# Side-chain edits in a minibinder against a GlcNAc-PI de-N-acetylase

The surface covered by the binder was a patchwork of helices and loops on the GlcNAc-PI de-N-acetylase from Thermoactinomycetaceae. It combined a methionine-bearing hydrophobic patch, exposed backbone groups and several charged side chains. The binder, 63 residues long, met it with two helices. All structures and outcomes here were predicted rather than measured, and real binding may differ.

Target sequence: MSRPVVFYAPHADDETLNMGITIAEHVAASRPTYVVLMTRGRLTSALQAINGEIYSGYWKGYHNPSFEGYEPLTKDTLAQARVTEFHHACTQLGVPRENQFVEYLDNPSKEETLEYDEAKAIIRKYIIMFPDADHYTLSYHDVHPDHAHVGQALLDLYNEGEINYYVRFIISMATRMQLESKGDPIPGGGWKDTPTDSTIQQKLINACRCYSAWAPLLGAYAIGYHSVAGQFEKLLDNPFHYLHQPNE

Starting binder sequence: MENYTAEELKELMFETQERVEKLMDDIVENEDDGELHEKDIKAFQAAVDYLLKLRARYYKLKQ

A model of the two together, with the target as the first chain:
């Protein structure tokens, strides 16, 4: 039986946008694959866009919830909808529902930002639960503070000897675009995960669709595409993730 | 600048991260307009540089 692999997604959409190819490949390799959503991500301008308070590039205009037939979202109902998108996307990547975990932070951040100590505490839970797992998250080099906190927490747990197996770091789309824009090398001369066949590519497409589906009466608000449509489009246009080793 | 509280820095970091994401959308949207595309890329680079400076200051306050 293959050793398990655990992925730590700071926010809903990271598991697809930044990890989806790698997740689907491990599932296809018959590894027990687990995905941990570390925050529900209540703080986002997508809320104001969906509620019609600011312009939406997704809608190409201002939403009018009253006319469109849905109630404006609150931070809590937005968070619930983000978790739903996460579950659907993980399922499209081939991760069984019982392998999908959602964490709620009980600190001052309260599901809004993800601090280093909070990330470290969460990861340690899964180290204990899966003592022979490989562990994946976003790089400590990441431009996004929440991503960098999770990456640094995983690196430190590895260097402290709490993980006896592989740890791997994925370059997020924002960090990929920053490196490409400057012509900077990817850390440590790592590697690319590209879809190995059309089945993996179709899983990625289907997972991305979970973040673009607009059907408010069914609880689908396309929160991912209201937030980061350009990142999804760039991924689908040139699908790969760059990965690197610890301490690089 | 050095008089920002940790909470004020967190707010600036959030706002700057939101701007980074919007600029990424612009870069993709204007991919075929060379002059706008170059302008968007430069704005994106500046926003990322600013975000990293805000993070460095935030970490110093947390020490």
């Amino acid at each position: 039986m293959s050793r398990p692999v655990v992925f730590y997604a700071p926010h809903a959409d990271d598991e697809t946008l930044n990890m989806g190819i790698t997740i689907a490949e491990h599932v296809a390799a018959s590894r027990p694959t687990y995905v941990v959503l570390m925050t529900r991500g209540r703080l986002t301008s997508a809320l104001q866009a969906i509620n019609g308070e600011i312009y939406s590039g997704y809608w190409k205009g201002y939403h009018n919830p009253s006319f469109e037939g849905y109630e404006p979202l609150t931070k809590d109902t937005l968070a619930q909808a983000r978790v739903t998108e996460f579950h659907h996307a993980c399922t499209q990547l081939g991760v069984p529902r019982e392998n999908q975990f959602v964490e709620y932070l009980d600190n001052p951040s309260k599901e809004e930002t993800l601090e280093y100590d909070e990330a470290k505490a969460i990861i340690r839970k899964y180290i204990i639960m899966f003592p022979d797992a490989d562990h994946y998250t976003l790089s400590y080099h990441d431009v996004h503070p929440d991503h960098a906190h999770v990456g640094q927490a995983l690196l430190d747990l590895y260097n402290e000897g709490e993980i006896n197996y592989y740890v791997r770091f994925i370059i997020s789309m924002a960090t990929r675009m920053q490196l490409e824009s400057k012509g900077d090398p990817i850390p440590g001369g790592g590697w690319k995960d590209t879809p190995t066949d059309s089945t993996i590519q179709q899983k990625l497409i289907n997972a991305c669709r979970c973040y673009s589906a607009w059907a408010p009466l069914l609880g689908a608000y396309a929160i991912g595409y209201h937030s980061v449509a350009g990142q999804f489009e760039k991924l689908l246009d040139n699908p790969f993730h760059y990965l690197h080793q610890p301490n690089e | 600048m050095e008089n920002y509280t940790a909470e004020e820095l967190k707010e600036l970091m959030f706002e700057t991260q939101e701007r980074v994401e919007k600029l990424m959308d612009d870069i993709v949207e204007n991919e075929d307009d060379g002059e706008l595309h170059e302008k968007d890329i430069k704005a994106f680079q500046a926003a990322v540089d600013y975000l990293l400076k805000l993070r460095a200051r935030y970490y110093k306050l947390k020490q």

Each mutant was made from, and compared with, the best design so far, called the incumbent. Edits always refer to the binder, and target residues are identified as such.

## 1. p.Asp25Asn and p.Tyr59Lys

The mutant carrying p.Asp25Asn and p.Tyr59Lys was predicted to bind more strongly than the starting design and became the incumbent. In helix 1, Asp25 had hydrogen-bonded to the backbone of target Gly230. Asn25 also reached the backbone of target Ser227 and Ala229 and rested against target Val228, plausibly because an amide both donates and accepts hydrogen bonds. In helix 2, Lys59 gave up the tyrosine's contacts with target His149. The edits' separate contributions were unresolved here.

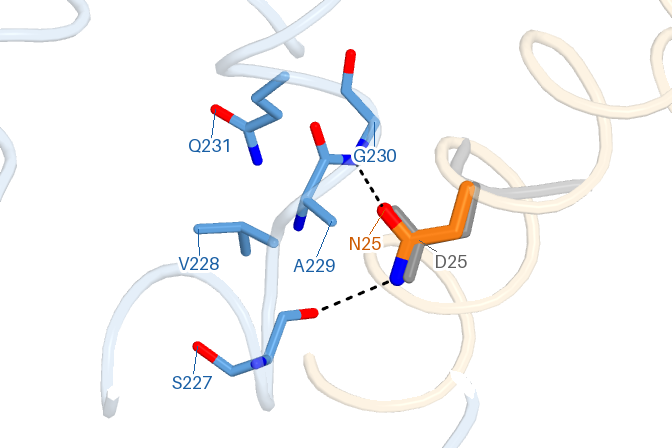
The p.Asp25Asn edit beside target Ser227 to Gln231, with the old side chain gray, the new one orange and target residues blue. Here and below, any dashes link polar atoms that lie close in one sampled model; the description keeps to bonds found in a majority of the models.

## 2. p.Asp49Pro and p.Arg55Ala

With p.Asp49Pro and p.Arg55Ala, the modelled grip on the target was far looser than before. Asp49 had formed a salt bridge with target Lys182, while Arg55 had bonded to the backbone of target Asp142 and Val143. The mutant could not be placed reliably. Proline may have distorted helix 2, and alanine lacks arginine's reach and side-chain donors.

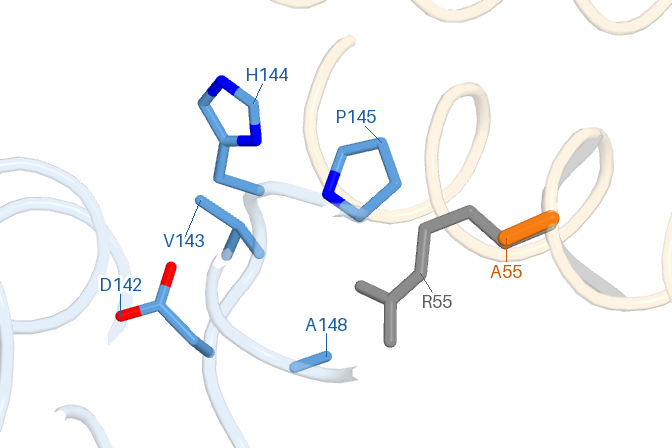
The p.Arg55Ala edit, laid onto the earlier pose, near target Asp142, Val143 and Pro145.

## 3. p.Glu21Asn and p.Leu52Ser

Together, p.Glu21Asn and p.Leu52Ser were predicted to leave complex formation about unaffected, and the incumbent stayed. Asn21 in helix 1 lay against target Val228 as glutamate had, suggesting that this contact needed no charge. Ser52 in helix 2 lost the leucine's glancing contact with target Gln178.

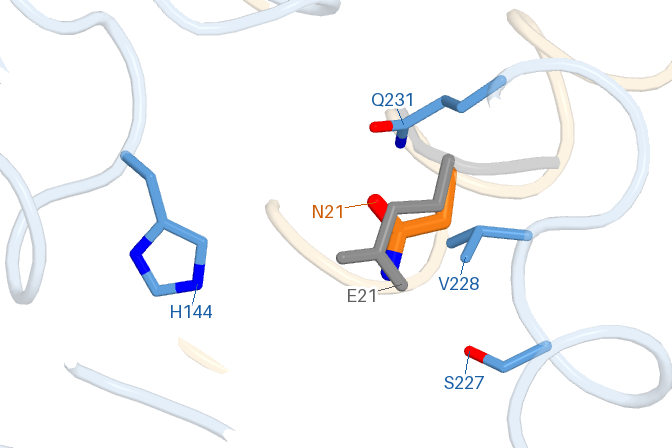
The p.Glu21Asn edit near target His144, Ser227, Val228 and Gln231.

## 4. p.Gln17Val

The p.Gln17Val mutant was computed to bind less strongly than the incumbent. Val17 in helix 1 still touched target His144 and added target Pro145, but binder Glu18 lost a hydrogen bond to target Ser45, and binder Arg55 its bond to target Val143. The short, β-branched side chain may have shifted how the binder sat.

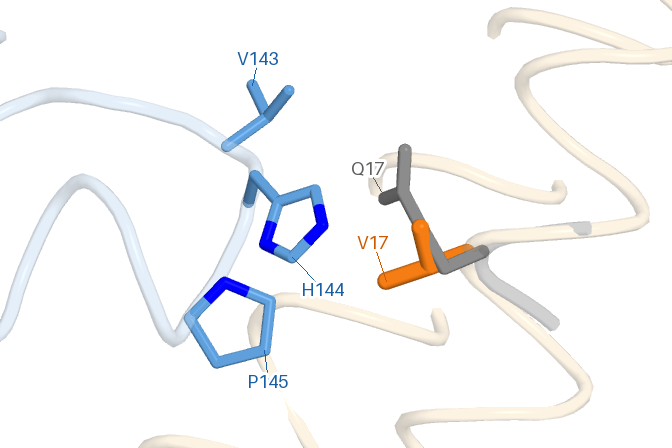
The p.Gln17Val edit beside target Val143, His144 and Pro145.

## 5. p.Glu21Gln, p.Gln45Leu and p.Tyr58Asn

The expected grip after p.Glu21Gln, p.Gln45Leu and p.Tyr58Asn was far looser, and no dependable complex emerged. Glu21 had touched target Val228, while in helix 2 Gln45 had hydrogen-bonded to target Ser181 and Tyr58 to target Glu115. Leucine's side chain cannot form such bonds, and asparagine was probably too short to replace tyrosine.

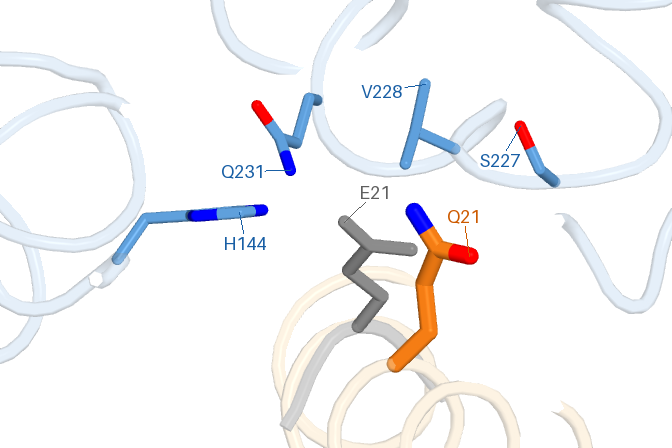
The p.Glu21Gln edit, laid onto the earlier pose, near target His144 and Val228.

## 6. p.Glu18Gln and p.Phe44Tyr

In the prediction, p.Glu18Gln with p.Phe44Tyr strongly disfavored complex formation. Gln18 in helix 1 preserved the bonds to target Ser45. Phe44 in helix 2 had packed against target Met177 and Gln178. Tyr44 bonded to the backbone of target Ala174 and Gln178, but both it and binder Ile27 lost target Met177. The new polar contacts may have been poor compensation for hydrophobic packing.

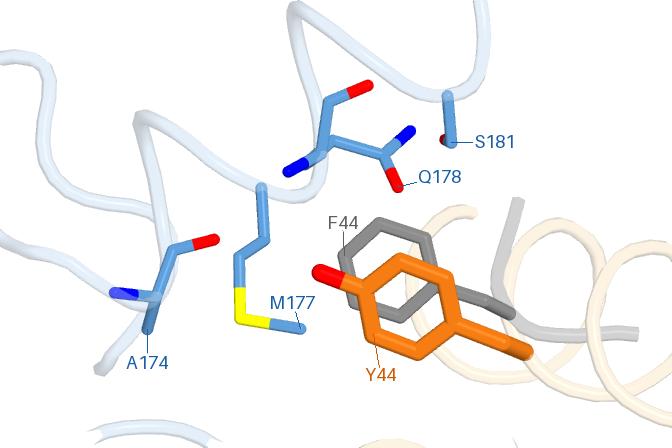
The p.Phe44Tyr edit among target Ala174, Met177, Gln178 and Ser181.

## 7. p.Asn25Gln, p.Leu51Tyr and p.Leu52His

The mutant with p.Asn25Gln, p.Leu51Tyr and p.Leu52His was predicted to bind far less strongly, and its placement was uncertain. Glutamine's extra methylene may have misaligned the amide that had bonded to the target backbone. Alternatively, aromatic rings may have fitted poorly where Leu51 had met target Pro145 and Leu52 had grazed target Gln178.

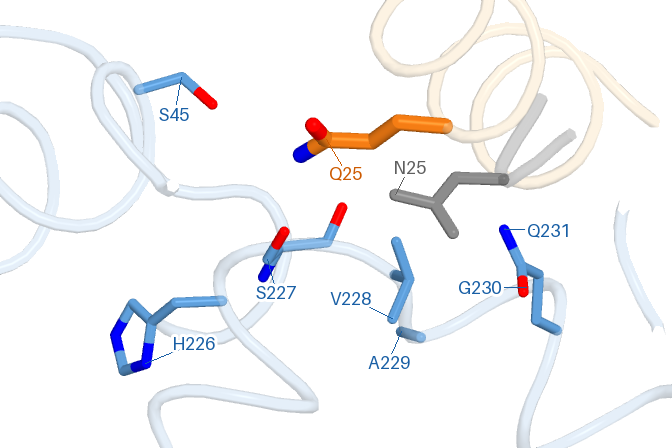
The p.Asn25Gln edit near target Ser45 and His226 to Gln231.

## 8. p.Glu18Pro, p.Gln45Ile and p.Tyr58Arg

With p.Glu18Pro, p.Gln45Ile and p.Tyr58Arg, the computed grip was far looser, with no trustworthy bound arrangement. The original residues had hydrogen-bonded to target Ser45, Ser181 and Glu115, respectively. All these anchors were put at risk together, and proline may also have kinked helix 1.

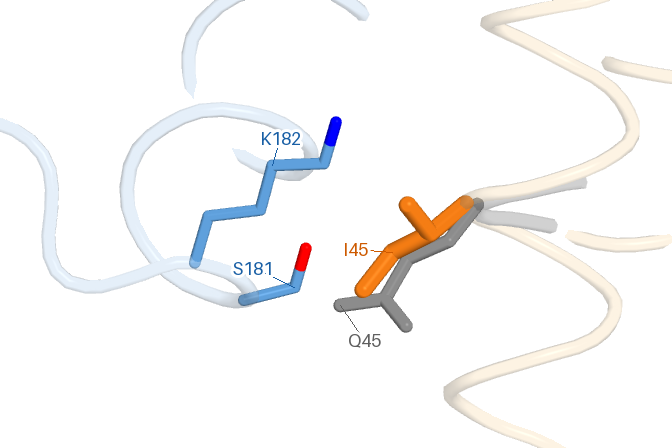
The p.Gln45Ile edit, laid onto the earlier pose, beside target Ser181 and Lys182.

## 9. p.Asp49Glu

The p.Asp49Glu edit was predicted to favor complex formation and was carried forward. The salt bridge to target Lys182 disappeared, leaving Glu49 without a lasting target partner, while binder Met13 regained a contact with target Pro145 lost in mutant 1. These changes did not clearly explain the gain. Glutamate's greater helix propensity may have steadied helix 2.

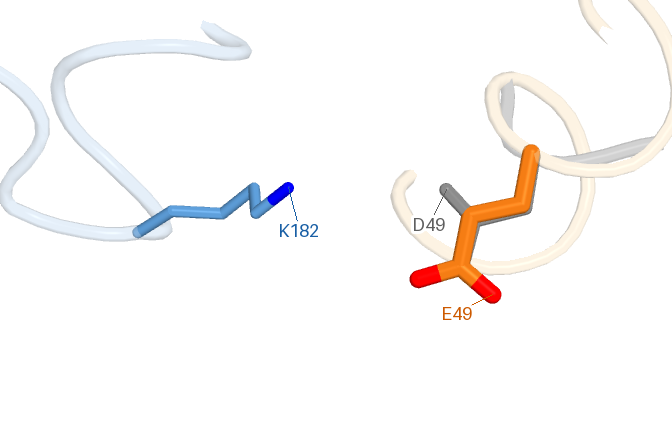
The p.Asp49Glu edit beside target Lys182.

## 10. p.Asn25Gln and p.Val48Thr

The mutant combining p.Asn25Gln and p.Val48Thr was expected to bind far less strongly than the new incumbent and had no well-defined position on the target. Val48 in helix 2 had nestled against target Val143 and Gln178, where a hydroxyl could be costly to bury. Gln25 again accompanied a large loss, though it was never tested alone.

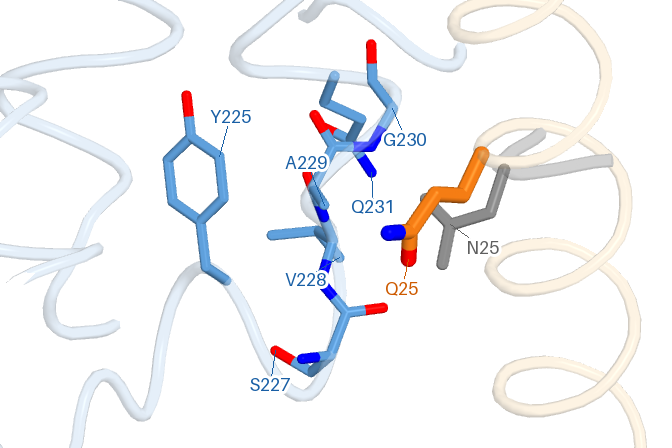
The p.Asn25Gln edit, laid onto the earlier pose, near target Ser227 to Gln231.

## 11. p.Phe44Thr, p.Val48Ile and p.Arg55Phe

After p.Phe44Thr, p.Val48Ile and p.Arg55Phe, all in helix 2, the modelled grip was far looser. Without a reliable complex, the causes could only be inferred. Threonine offered target Met177 less surface, isoleucine added bulk beside target Val143, and phenylalanine could not reproduce arginine's bonds to the target backbone.

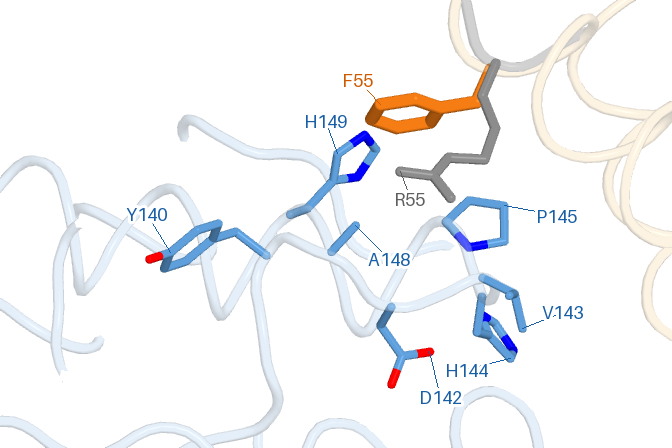
The p.Arg55Phe edit, laid onto the earlier pose, near target Asp142, Val143 and Pro145.

## 12. p.Met24Arg

On its own, p.Met24Arg was computed to disfavor complex formation greatly, leaving no credible binding geometry. Met24 in helix 1 had packed among target Met173, Ala174, Met177 and Gln231. This largely nonpolar site probably suited a flexible hydrophobic chain and offered nothing to offset a buried positive charge.

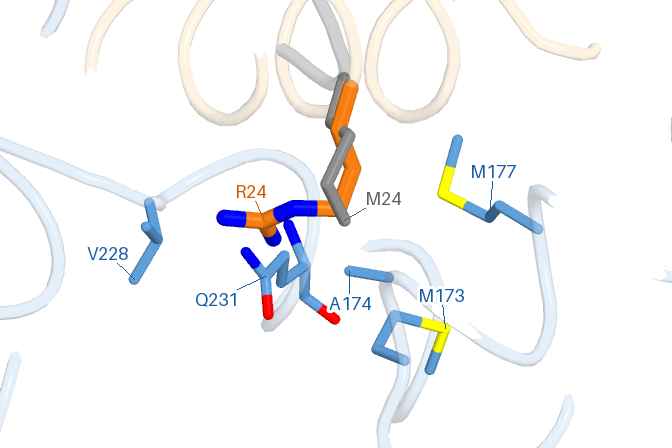
The p.Met24Arg edit, laid onto the earlier pose, among target Met173, Ala174, Met177 and Gln231.

## 13. p.Phe14His and p.Phe44Asp

The mutant with p.Phe14His and p.Phe44Asp was predicted to bind far less strongly and could not be positioned with confidence. Phe14 in helix 1 had covered target Leu43 and Thr44, and Phe44 target Met177 and Gln178. Polar replacements presumably weakened one or both hydrophobic contacts.

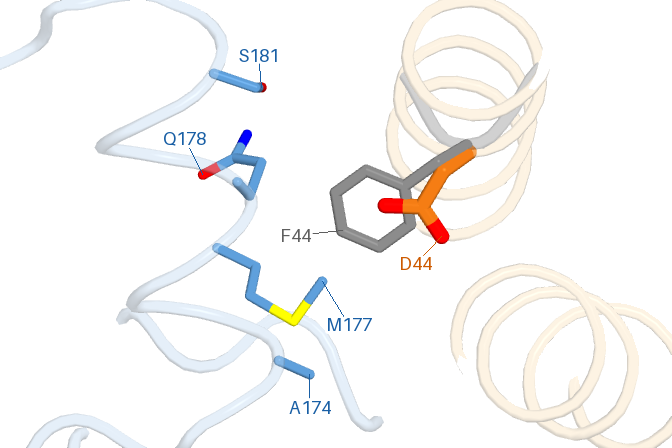
The p.Phe44Asp edit, laid onto the earlier pose, near target Met177 and Gln178.

## 14. p.Lys10Glu, p.Phe44Met and p.Arg55His

With p.Lys10Glu, p.Phe44Met and p.Arg55His, the expected grip was far looser and the pose unreliable. Lys10 in helix 1 had lain near target Lys110 and paired with target Glu115, which glutamate could repel. Methionine lacked the ring that had covered target Met177, and histidine probably fell short of arginine's backbone partners. No single cause was isolated.

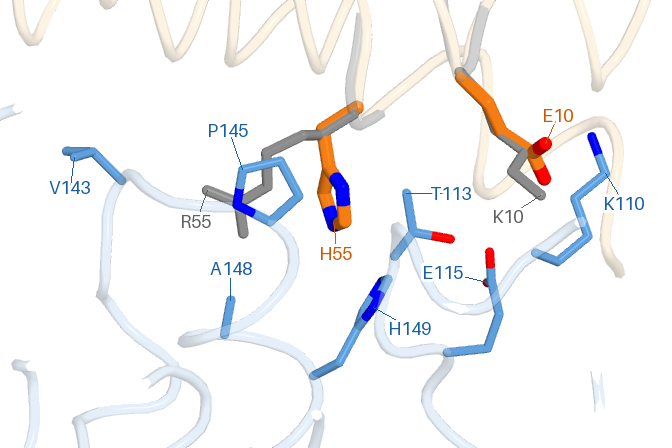
The p.Arg55His and p.Lys10Glu edits, laid onto the earlier pose, near target Lys110, Glu115, Val143 and Pro145.

## 15. p.Phe14Asp and p.Asn25Asp

Together, p.Phe14Asp and p.Asn25Asp were predicted to disfavor complex formation strongly, and no convincing complex resulted. Asp14 put a charge where a ring had met target Leu43. The return to Asp25 removed the amide donor, probably costing bonds to the target backbone around Ser227.

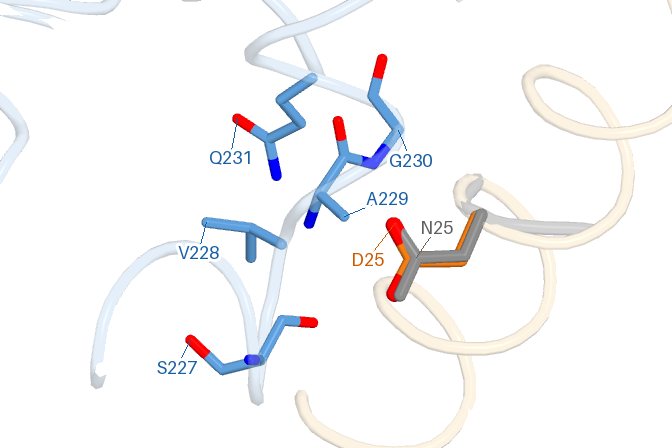
The p.Asn25Asp edit, laid onto the earlier pose, beside target Ser227 to Gln231.

## 16. p.Val28Ile

The p.Val28Ile mutant was modelled as binding less strongly than the incumbent. Ile28 in helix 1 kept valine's contact with target Gly230 and also reached target Lys234. The contacts did not explain the loss, although room for an extra methyl group may have been limited.

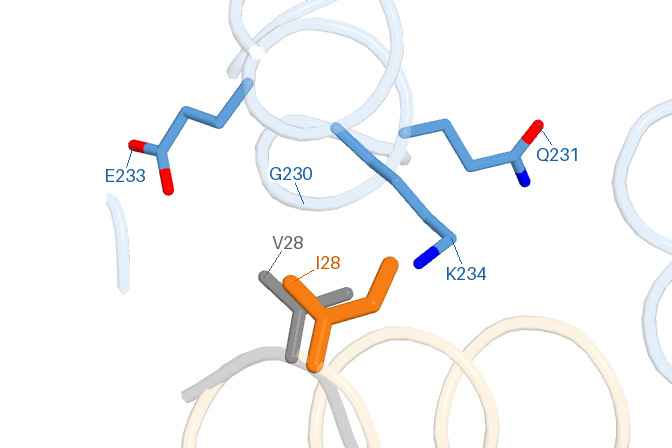
The p.Val28Ile edit near target Gly230 and Lys234.

## 17. p.Gln17Met, p.Val20Ile and p.Leu36Gln

With p.Gln17Met, p.Val20Ile and p.Leu36Gln, the predicted grip was tighter than before, and all three were kept. Met17 lay against target His144 as glutamine had, while positions 20 (helix 1) and 36 (helix 2) made no persistent target contact before or after. Binder Val28 gained target Lys234, and binder Met13 lost target Pro145. More hydrophobic packing at position 17 or changes within the binder may have helped, but the contacts did not settle this.

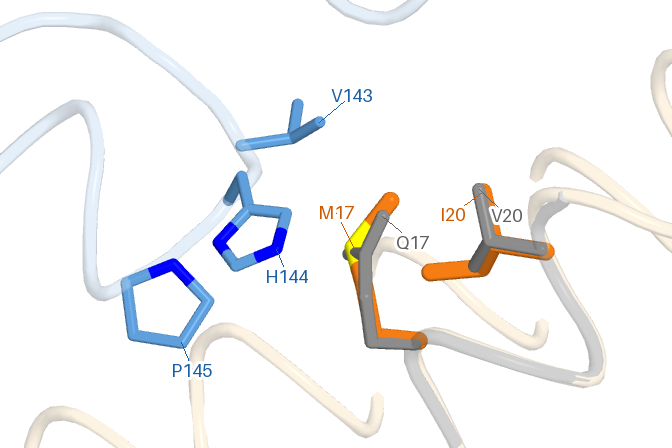
The p.Gln17Met and p.Val20Ile edits with target Val143, His144 and Pro145.

## 18. p.Met17Trp and p.Val28Ala

The pairing of p.Met17Trp and p.Val28Ala was expected to leave complex formation essentially unaffected and was not adopted. Trp17 retained target His144 and added target Ala174, whereas Ala28 kept target Gly230 but lost target Lys234. The edits may each have been neutral or may have offset one another.

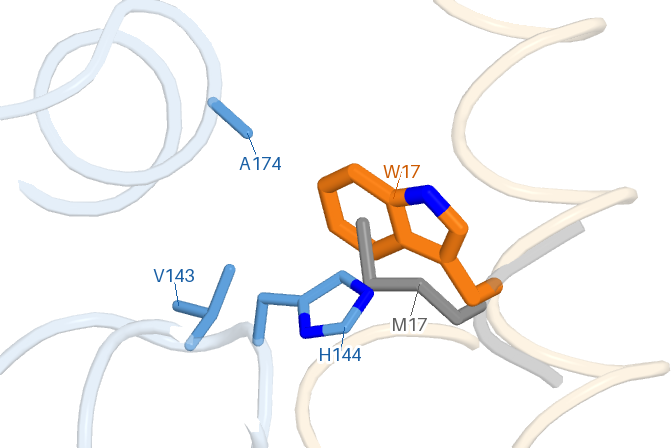
The p.Met17Trp edit near target Val143, His144 and Ala174.

## The resulting design and the target's preferences

The best design was mutant 17, predicted to bind far more strongly than the start, with a confidently modelled interface. It carried p.Gln17Met, p.Val20Ile, p.Asp25Asn, p.Leu36Gln, p.Asp49Glu and p.Tyr59Lys.

Final binder sequence: MENYTAEELKELMFETMERIEKLMNDIVENEDDGEQHEKDIKAFQAAVEYLLKLRARYKKLKQ

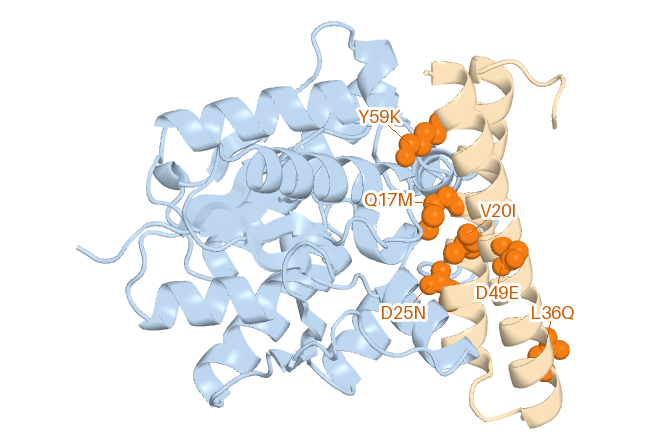
The final complex, with the target pale blue, the binder pale orange and side chains differing from the start as orange spheres.

The predictions favored a hydrophobic center, with binder Met24, Ile27 and Phe44 around target Met177, supported by Phe14 on target Leu43, Val48 on target Val143 and Leu51 on target Pro145. They also favored polar groups of suitable reach: Asn25 and Arg55 for the target backbone, and Glu18, Gln45 and Tyr58 for target Ser45, Ser181 and Glu115, respectively. Binder position 17 accommodated methionine or tryptophan, and glutamate outperformed aspartate at 49 without a salt bridge.

Single edits argued against arginine at 24, valine at 17 and isoleucine at 28. Combined edits argued, less conclusively, against prolines in the helices, glutamine or aspartate at 25, and the replacements tried for Phe14, Phe44 and Arg55. Extra contacts alone did not ensure stronger predicted binding.